Side-chain preferences of a nanobody against Legionella creatinine amidohydrolase

A loop-borne tryptophan, the only one in the site, marks the surface of Legionella creatinine amidohydrolase considered here. The site also includes loops rich in proline and phenylalanine, and helices that mix polar and hydrophobic side chains.

The target sequence is: MGSGIRMAEVSWPVIEQAFAANLPLIIPLGAGCKEHGLHLPMNTDLILAEYLAAWAIQHYPVLIAPTVQYSFFPSFSEYPGSATLSYEVAVNFFVDICTSWHQQGAKQFYVLNTGISTNQVLFEAAKRLENKAISFNYCDFSEVHNHPEIKGITKQKIGTHADELETSLILYIKPEMVDLMKAKPEENAAFPGPLTRNIEANDKTISVTGAWGNPTLATREKGKIVMKLLLEMLKKDFSRYFRL

The starting binder, a 125-residue nanobody, is: EVQLVESGGGVVQPGGSLRLSCAASGFTLRYYVMYWYRQAAGIERELIAAIIPLGGTHYVDSVKGRFTISRDNSENTMYLQMNSLRAEDTGLYYCARAKEYDEFGYLSQKYVDSWGQGTLVTVSS

Co-folded model of the target and the binder:
């Protein structure tokens, strides 16, 4: 019976016992206020992170930390509400909280990562924690895009943000938060640089809505497929790192 | 330590092809915006192509349709396939990594934080 524990919902002696029993400490990571176009809420990444955390609690004997809702995503800074941490602050956040919990007895950390720019942060945090002999792993959400089944169902021409696939995910897990009537294609040419609302820009990817891709192509059925593959990746990682 | 090592340069006739490689170490290449720049004699480095973390690409007009940027994530290596080469393509080709860790990056070389040593391409008859 794999019943997980939300750390925030118990008293410290329960956590002490869990540390002594070597339960893995899972850190959900999902932006709580980051633009996702007109059709998805600012907390889209949080919605996904909480869904994955709820799945982990149901299936595995793990500790779930409070979800980290602020991190590094400077590409969306031109859209109000999308406040990003600097890279170094985001890295040090993970190093500090994991070092603190490790000193209290936590042995193994895993981040349920729902962002792409956060991969850089987590890679560097993992390196610094390894130098402290602290086990730290994370999932790379972007790996699902390379799967043949995903390539077979994807119909948009270009895009990776609040797009066909991400919108499909939210349609599957929390459809009441999606307003497809506000979805519009934003299949503009890729440029290195942040997304911009400035239609005269020639050095950034233009997006009037904040999406990049074609969310009008999203379906619940596509979301189910994407989620299945994400969970398969997590199951493999949990087996590999935690022998679960 | 971040390192970028280019290879694949050489001498080729007009209309020919070359493939450049950039082997990266000390970081995961696909997490960063990566660039190819070139420098002709007496000229500042110019951006040629860019690739963003999820595979979107950008090319300057002078190479569109002739050059293709790509990467092999399992080898942590970026490539530049150069076809239909012209004399004006002669120069030193550099790979580079974006200064700001961002899935989209910036076009100006002022935002590059790491450069390779360069590999020479000569297009001559």
């Amino acid at each position: 019976m794999g019943s997980g524990i939300r750390m925030a919902e118990v008293s410290w002696p329960v956590i002490e016992q869990a540390f002594a029993a070597n339960l893995p400490l899972i850190i959900p990571l999902g932006a709580g206020c980051k633009e996702h176009g007109l059709h998805l809420p600012m907390n889209t990444d949080l919605i996904l992170a909480e869904y994955l955390a709820a799945w982990a609690i149901q299936h595995y004997p793990v500790l779930i930390a409070p979800t980290v809702q602020y991190s590094f995503f400077p590409s969306f800074s031109e859209y109000p509400g999308s406040a990003t941490l600097s890279y170094e602050v985001a890295v040090n956040f993970f190093v500090d909280i994991c070092t603190s919990w490790h000193q209290q007895g936590a042995k193994q950390f895993y981040v349920l990562n729902t962002g792409i720019s956060t991969n850089q942060v987590l890679f560097e945090a993992a390196k610094r924690l390894e130098n402290k002999a602290i086990s730290f792993n994370y999932c790379d959400f972007s790996e699902v895009h390379n799967h043949p089944e995903i390539k077979g169902i994807t119909k948009q021409k270009i895009g990776t943000h609040a797009d066909e696939l991400e919108t499909s995910l939210i349609l599957y897990i929390k459809p009441e938060m999606v307003d497809l009537m506000k979805a519009k294609p934003e299949e503009n040419a890729a440029f290195p640089g942040p997304l911009t609302r400035n239609i005269e820009a020639n050095d950034k990817t233009i997006s009037v809505t904040g999406a990049w891709g074609n969310p009008t192509l999203a379906t619940r059925e596509k979301g189910k497929i994407v989620m299945k593959l994400l969970l398969e990746m997590l199951k493999k990682d949990f087996s590999r790192y935690f022998r679960l | 330590e971040v390192q970028l090592v280019e290879s694949g340069g050489g001498v080729v006739q007009p209309g020919g092809s070359l493939r450049l490689s950039c082997a990266a170490s000390g970081f995961t290449l696909r997490y960063y915006v990566m660039y190819w720049y070139r420098q002709a004699a007496g000229i500042e480095r110019e951006l040629i192509a860019a690739i963003i973390p999820l595979g979107g690409t950008h090319y300057v007009d002078s190479v569109k349709g002739r050059f293709t940027i790509s990467r092999d994530n399992s080898e942590n290596t970026m490539y530049l396939q150069m076809n239909s080469l012209r004399a004006e393509d002669t120069g030193l080709y550099y790979c580079a990594r974006a200064k700001e860790y961002d899935e989209f990056g910036y076009l100006s070389q002022k935002y590059v934080d790491s450069w390779g040593q360069g590999t020479l391409v000569t297009v001559s008859s």

Numbering runs sequentially along each chain and follows no antibody scheme. All structures and binding effects are model predictions, and experiments might show otherwise. Each round places a mutation in the template, the best design so far.

(1) Glutamate 100 to tyrosine alters a CDR3 residue that has no stable contact with the target. With tyrosine in place, the binder is predicted to underperform the template. No reliable pose emerges, so the cause is unclear.

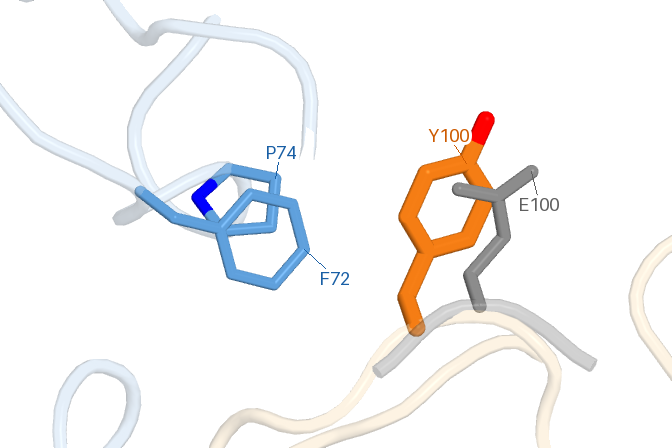
Glutamate 100 to tyrosine, with the old side chain gray, the new one orange, and target Phe72 and Pro74 blue. Only one of the repeated predictions is pictured each time, with dashes for its possible hydrogen bonds; a bond that most other predictions lack is treated as absent in the text.

(2) Proline 53 to tryptophan enlarges a CDR2 residue that grazes target Ile116. The variant's affinity is estimated to be far lower than the template's. Its placement is uncertain, but the loop may need proline's rigidity or lack room for an indole.

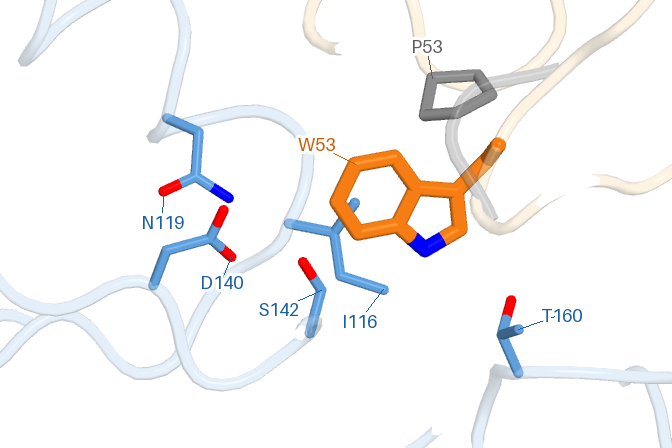
Proline 53 to tryptophan, with target Ile116, Ser142 and Thr160.

(3) Glycine 26 to tyrosine adds a ring where CDR1 brushes target Phe123 and Lys127. The mutation seems unfavorable to predicted binding. The complex cannot be modelled with confidence, though glycine may permit a backbone conformation that tyrosine strains.

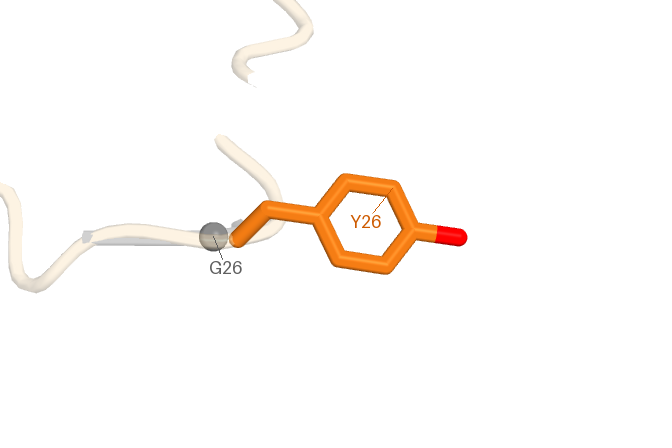
Glycine 26 to tyrosine, with no target residue close enough to draw.

(4) Glutamate 100 to glutamine removes the charge from a residue without steady target contacts. Engineered into the template, it greatly loosens modelled binding. No dependable pose explains this; since the side chains are similar in size, the charge may matter indirectly in this version of CDR3.

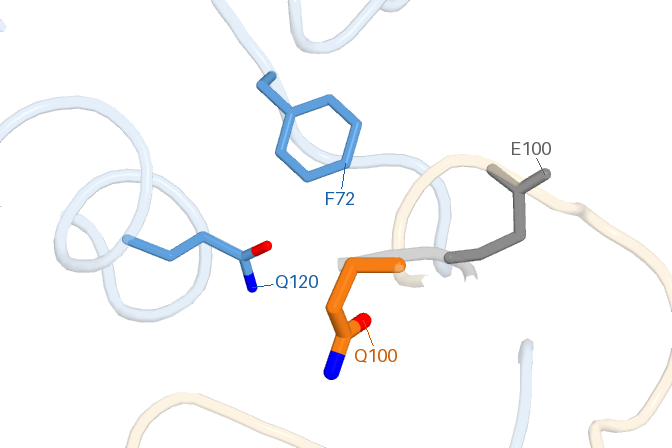
Glutamate 100 to glutamine, with target Phe72 and Gln120.

(5) Phenylalanine 104 to glutamine replaces a CDR3 residue that lies against target Ser75, Phe76, Gly193, Leu195 and Trp212 and shares a backbone hydrogen bond with Gly193. With glutamine in place, the binder is predicted to match the template. Gln104 only skims target Pro194, and binder Asp102 loses its bond to the backbone of target Ser75. New packing elsewhere, including binder Tyr31 against target Tyr138, may compensate. The template keeps phenylalanine.

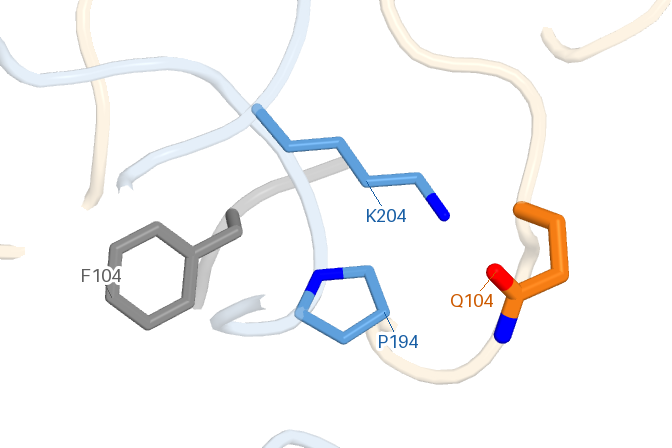
Phenylalanine 104 to glutamine, with the old binder laid onto the new pose beside target Pro194 and Lys204.

(6) Tyrosine 31 to glutamine changes a CDR1 residue that rests on target Asn119, Gln120 and Phe123, and hydrogen-bonds to Tyr138 and, through its backbone, to Gln120. Estimated affinity falls far below the template's. The pose is unresolved, but a flexible amide probably cannot replace the ring's broad surface and the hydroxyl's reach.

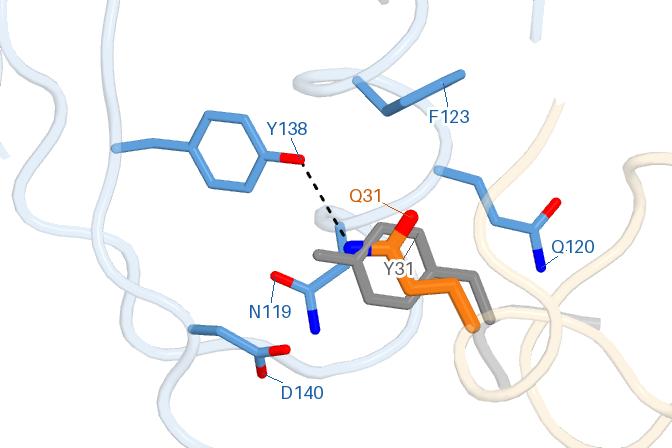
Tyrosine 31 to glutamine, with target Asn119, Gln120, Phe123 and Tyr138.

(7) Glycine 105 to glutamate adds a side chain where the CDR3 backbone hydrogen-bonds to that of target Gly193. In the model, this appears unfavorable to binding. No trustworthy pose results, though crowding or repulsion from target Asp203 is plausible.

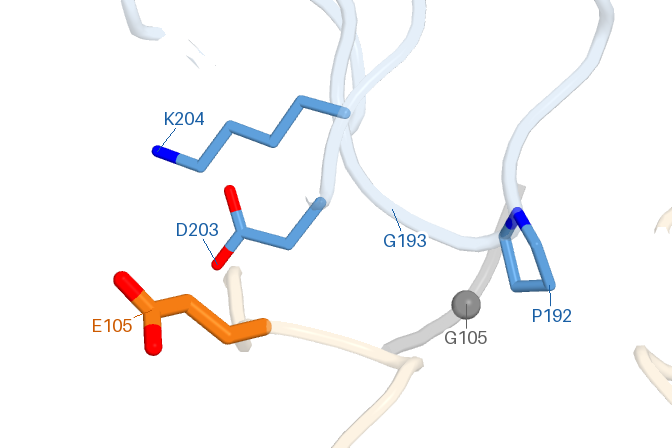
Glycine 105 to glutamate, with the variant laid onto the earlier pose beside target Gly193 and Asp203.

(8) Threonine 28 to proline modifies a CDR1 residue in marginal contact with target Phe123. Introduced into the template, it greatly tightens predicted binding and is carried forward. Pro28 now packs against that phenylalanine. Its nonpolar ring suits an aromatic face and may also steady the loop.

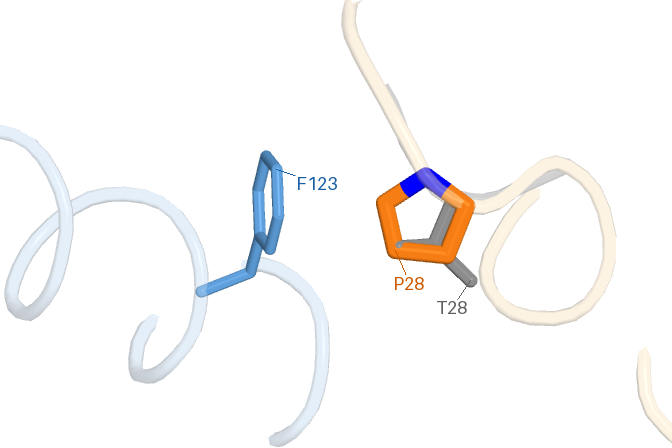
Threonine 28 to proline, with target Phe123.

(9) Tyrosine 31 to leucine exchanges the ring that meets target Asn119, Gln120, Phe123 and Tyr138 for an aliphatic group. With leucine in place, the binder is expected to fall far short of the template. Leu31 still touches Asn119 and Phe123 but loses Gln120 and Tyr138, while binder Arg30 loses its salt bridge to target Glu143. Together with round 6, this suggests that neither polarity nor hydrophobicity alone can substitute for tyrosine.

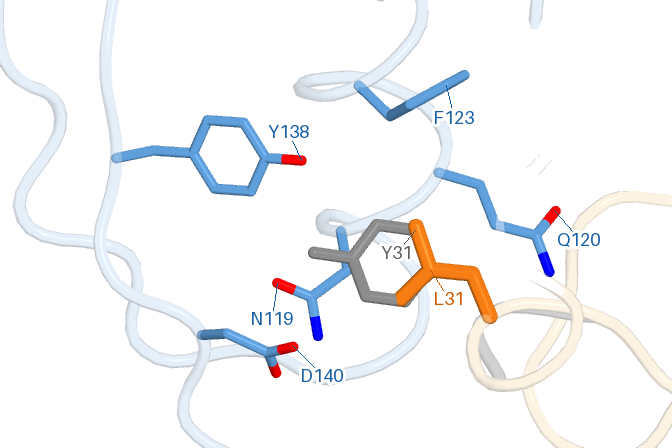
Tyrosine 31 to leucine, with target Asn119, Gln120, Phe123 and Tyr138.

(10) Tyrosine 101 to glycine removes a CDR3 ring that, in this template, only grazes target Phe72 and Pro74. The variant's affinity is estimated to be higher, and it becomes the template. The Gly101 backbone hydrogen-bonds to target Ser75 and Gln120, and binder Glu103 bonds to the backbone of target Ser117. Shedding bulk probably lets the loop settle against these polar groups.

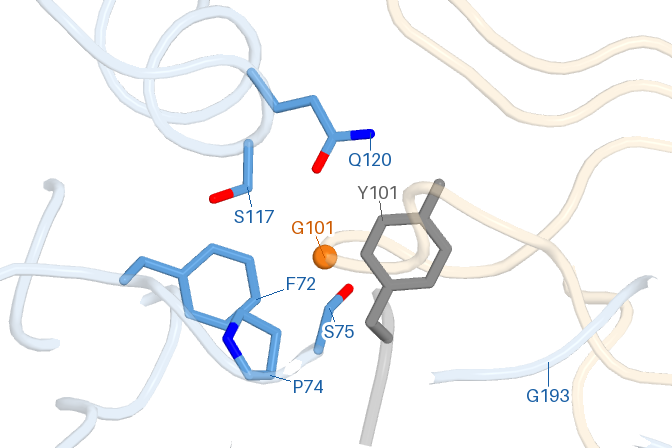
Tyrosine 101 to glycine, with target Phe72, Pro74, Ser75, Ser117 and Gln120.

(11) Isoleucine 52 to methionine lengthens a CDR2 side chain that leans on target Trp212. The mutation seems inconsequential for computed binding and is not retained. Met52 meets target Ala190 instead, while CDR3 exchanges some hydrogen bonds, so gains and losses may cancel.

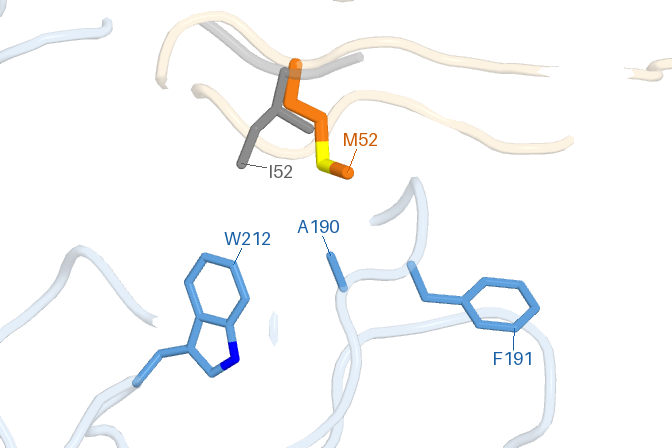
Isoleucine 52 to methionine, with target Ala190, Phe191 and Trp212.

(12) Histidine 58 to tyrosine swaps a CDR2 ring that contacts target Phe191 and Pro192 and hydrogen-bonds to the Ala190 backbone. Built into the template, it preserves predicted binding, and histidine stays. Tyr58 keeps the packing without the hydrogen bond, which suggests that the bond is dispensable.

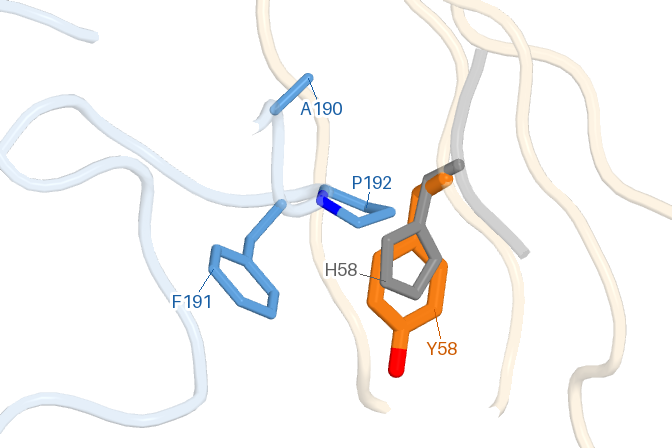
Histidine 58 to tyrosine, with target Ala190, Phe191 and Pro192.

(13) Tyrosine 32 to threonine shrinks a CDR1 residue lying against target Gln120. With threonine in place, the binder is predicted to underperform the template. Thr32 still reaches Gln120, but binder Gly101 and Glu103 lose their bonds to target Ser75 and Ser117, even as binder Asp102 gains one to Ser75. The larger ring may help position CDR3.

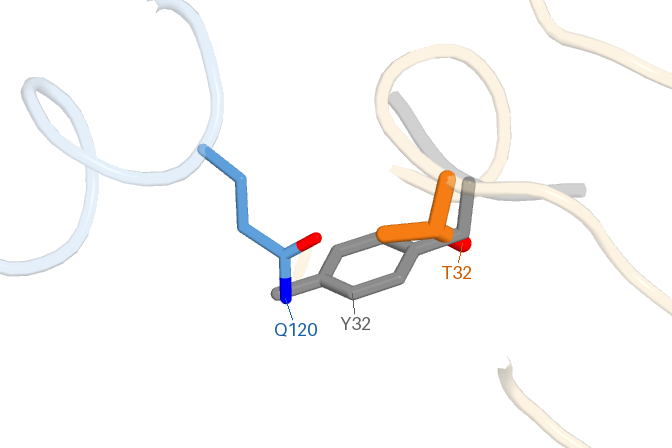
Tyrosine 32 to threonine, with target Gln120.

(14) Phenylalanine 104 to glutamine recurs, with the ring now touching target Pro194 as well as its partners from round 5. Estimated affinity is close to that of the template, which is kept. Gln104 again only brushes Pro194. Nothing is gained elsewhere, so the contacts do not explain this tolerance.

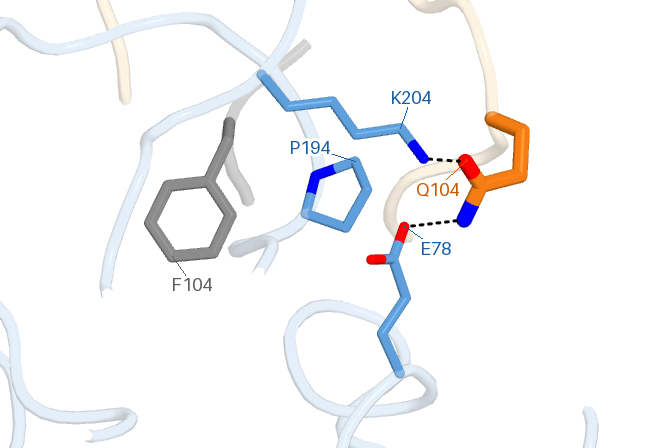
Phenylalanine 104 to glutamine, with the old binder laid onto the new pose beside target Glu78, Pro194 and Lys204.

(15) Glutamate 100 to tyrosine recurs in a template where the glutamate lies against target Phe72, Tyr87 and Gln120. Here the mutation seems favorable to predicted binding and is carried forward. Tyr100 rests on target Phe72 and Pro74, and the pose shifts. The backbone bond to target Gln120 is lost at binder Tyr31 and gained at Lys99, and binder Asp102 bonds to target Ser75. In CDR2, Ile52 moves from target Trp212 to Phe191, and Leu54 leaves target Ile116. The contrast with round 1 may arise because Gly101 frees a hydrophobic patch for the new ring, although a role for binder Pro28 cannot be excluded.

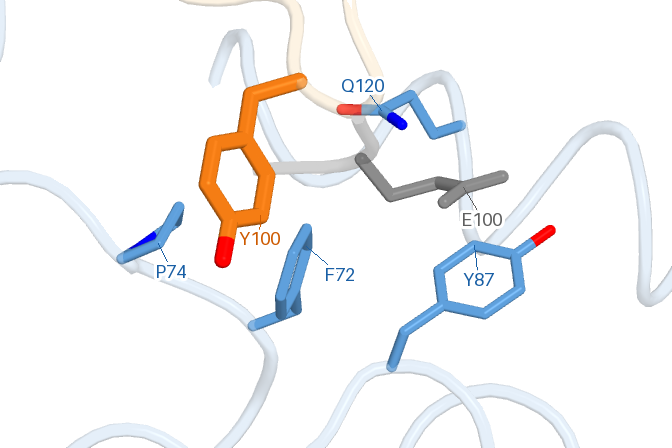
Glutamate 100 to tyrosine, with target Phe72, Pro74, Tyr87 and Gln120.

(16) Leucine 107 to valine shortens a CDR3 residue that holds target Pro192 through packing and a backbone hydrogen bond. Engineered into the template, it loosens modelled binding. Val107 keeps these contacts and adds target Phe191, but binder Ile52 and Gly105 lose their hold on Phe191, amid other rearrangements. Branching next to the backbone may disturb the loop's fit.

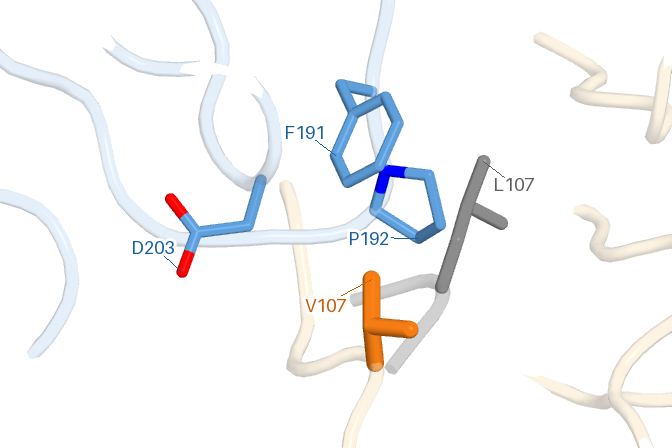
Leucine 107 to valine, with target Phe191, Pro192 and Asp203.

The best design is that of round 15, which combines threonine 28 to proline, tyrosine 101 to glycine and glutamate 100 to tyrosine. It is predicted to bind far better than the start, through a confidently modelled interface.

Its sequence is: EVQLVESGGGVVQPGGSLRLSCAASGFPLRYYVMYWYRQAAGIERELIAAIIPLGGTHYVDSVKGRFTISRDNSENTMYLQMNSLRAEDTGLYYCARAKYGDEFGYLSQKYVDSWGQGTLVTVSS

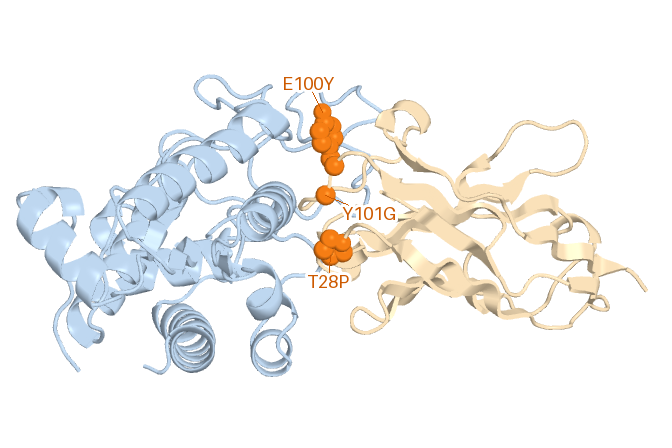
The final complex, with the target pale blue, the binder pale orange, and side chains that differ from the start as orange spheres.

Against this target, the predictions favor rings in CDR1: proline at 28 for target Phe123, tyrosine at 31 to cover that helix and bond to Tyr138, and tyrosine at 32 over Gln120. In CDR3 they favor glycine at 101 and, once Pro28 and Gly101 are present, tyrosine at 100 facing target Phe72 and Pro74. Glycine at 105 and leucine at 107 suit the backbone pairing with target Phe191 and Pro192. Binder positions 52, 58 and 104 tolerate the replacements tried, despite Phe104's extensive contact around target Trp212. The predictions disfavor bulky aromatics at 26 and 53, smaller residues at 31 and 32, glutamate at 105, valine at 107, and glutamine or tyrosine at 100 in the starting binder.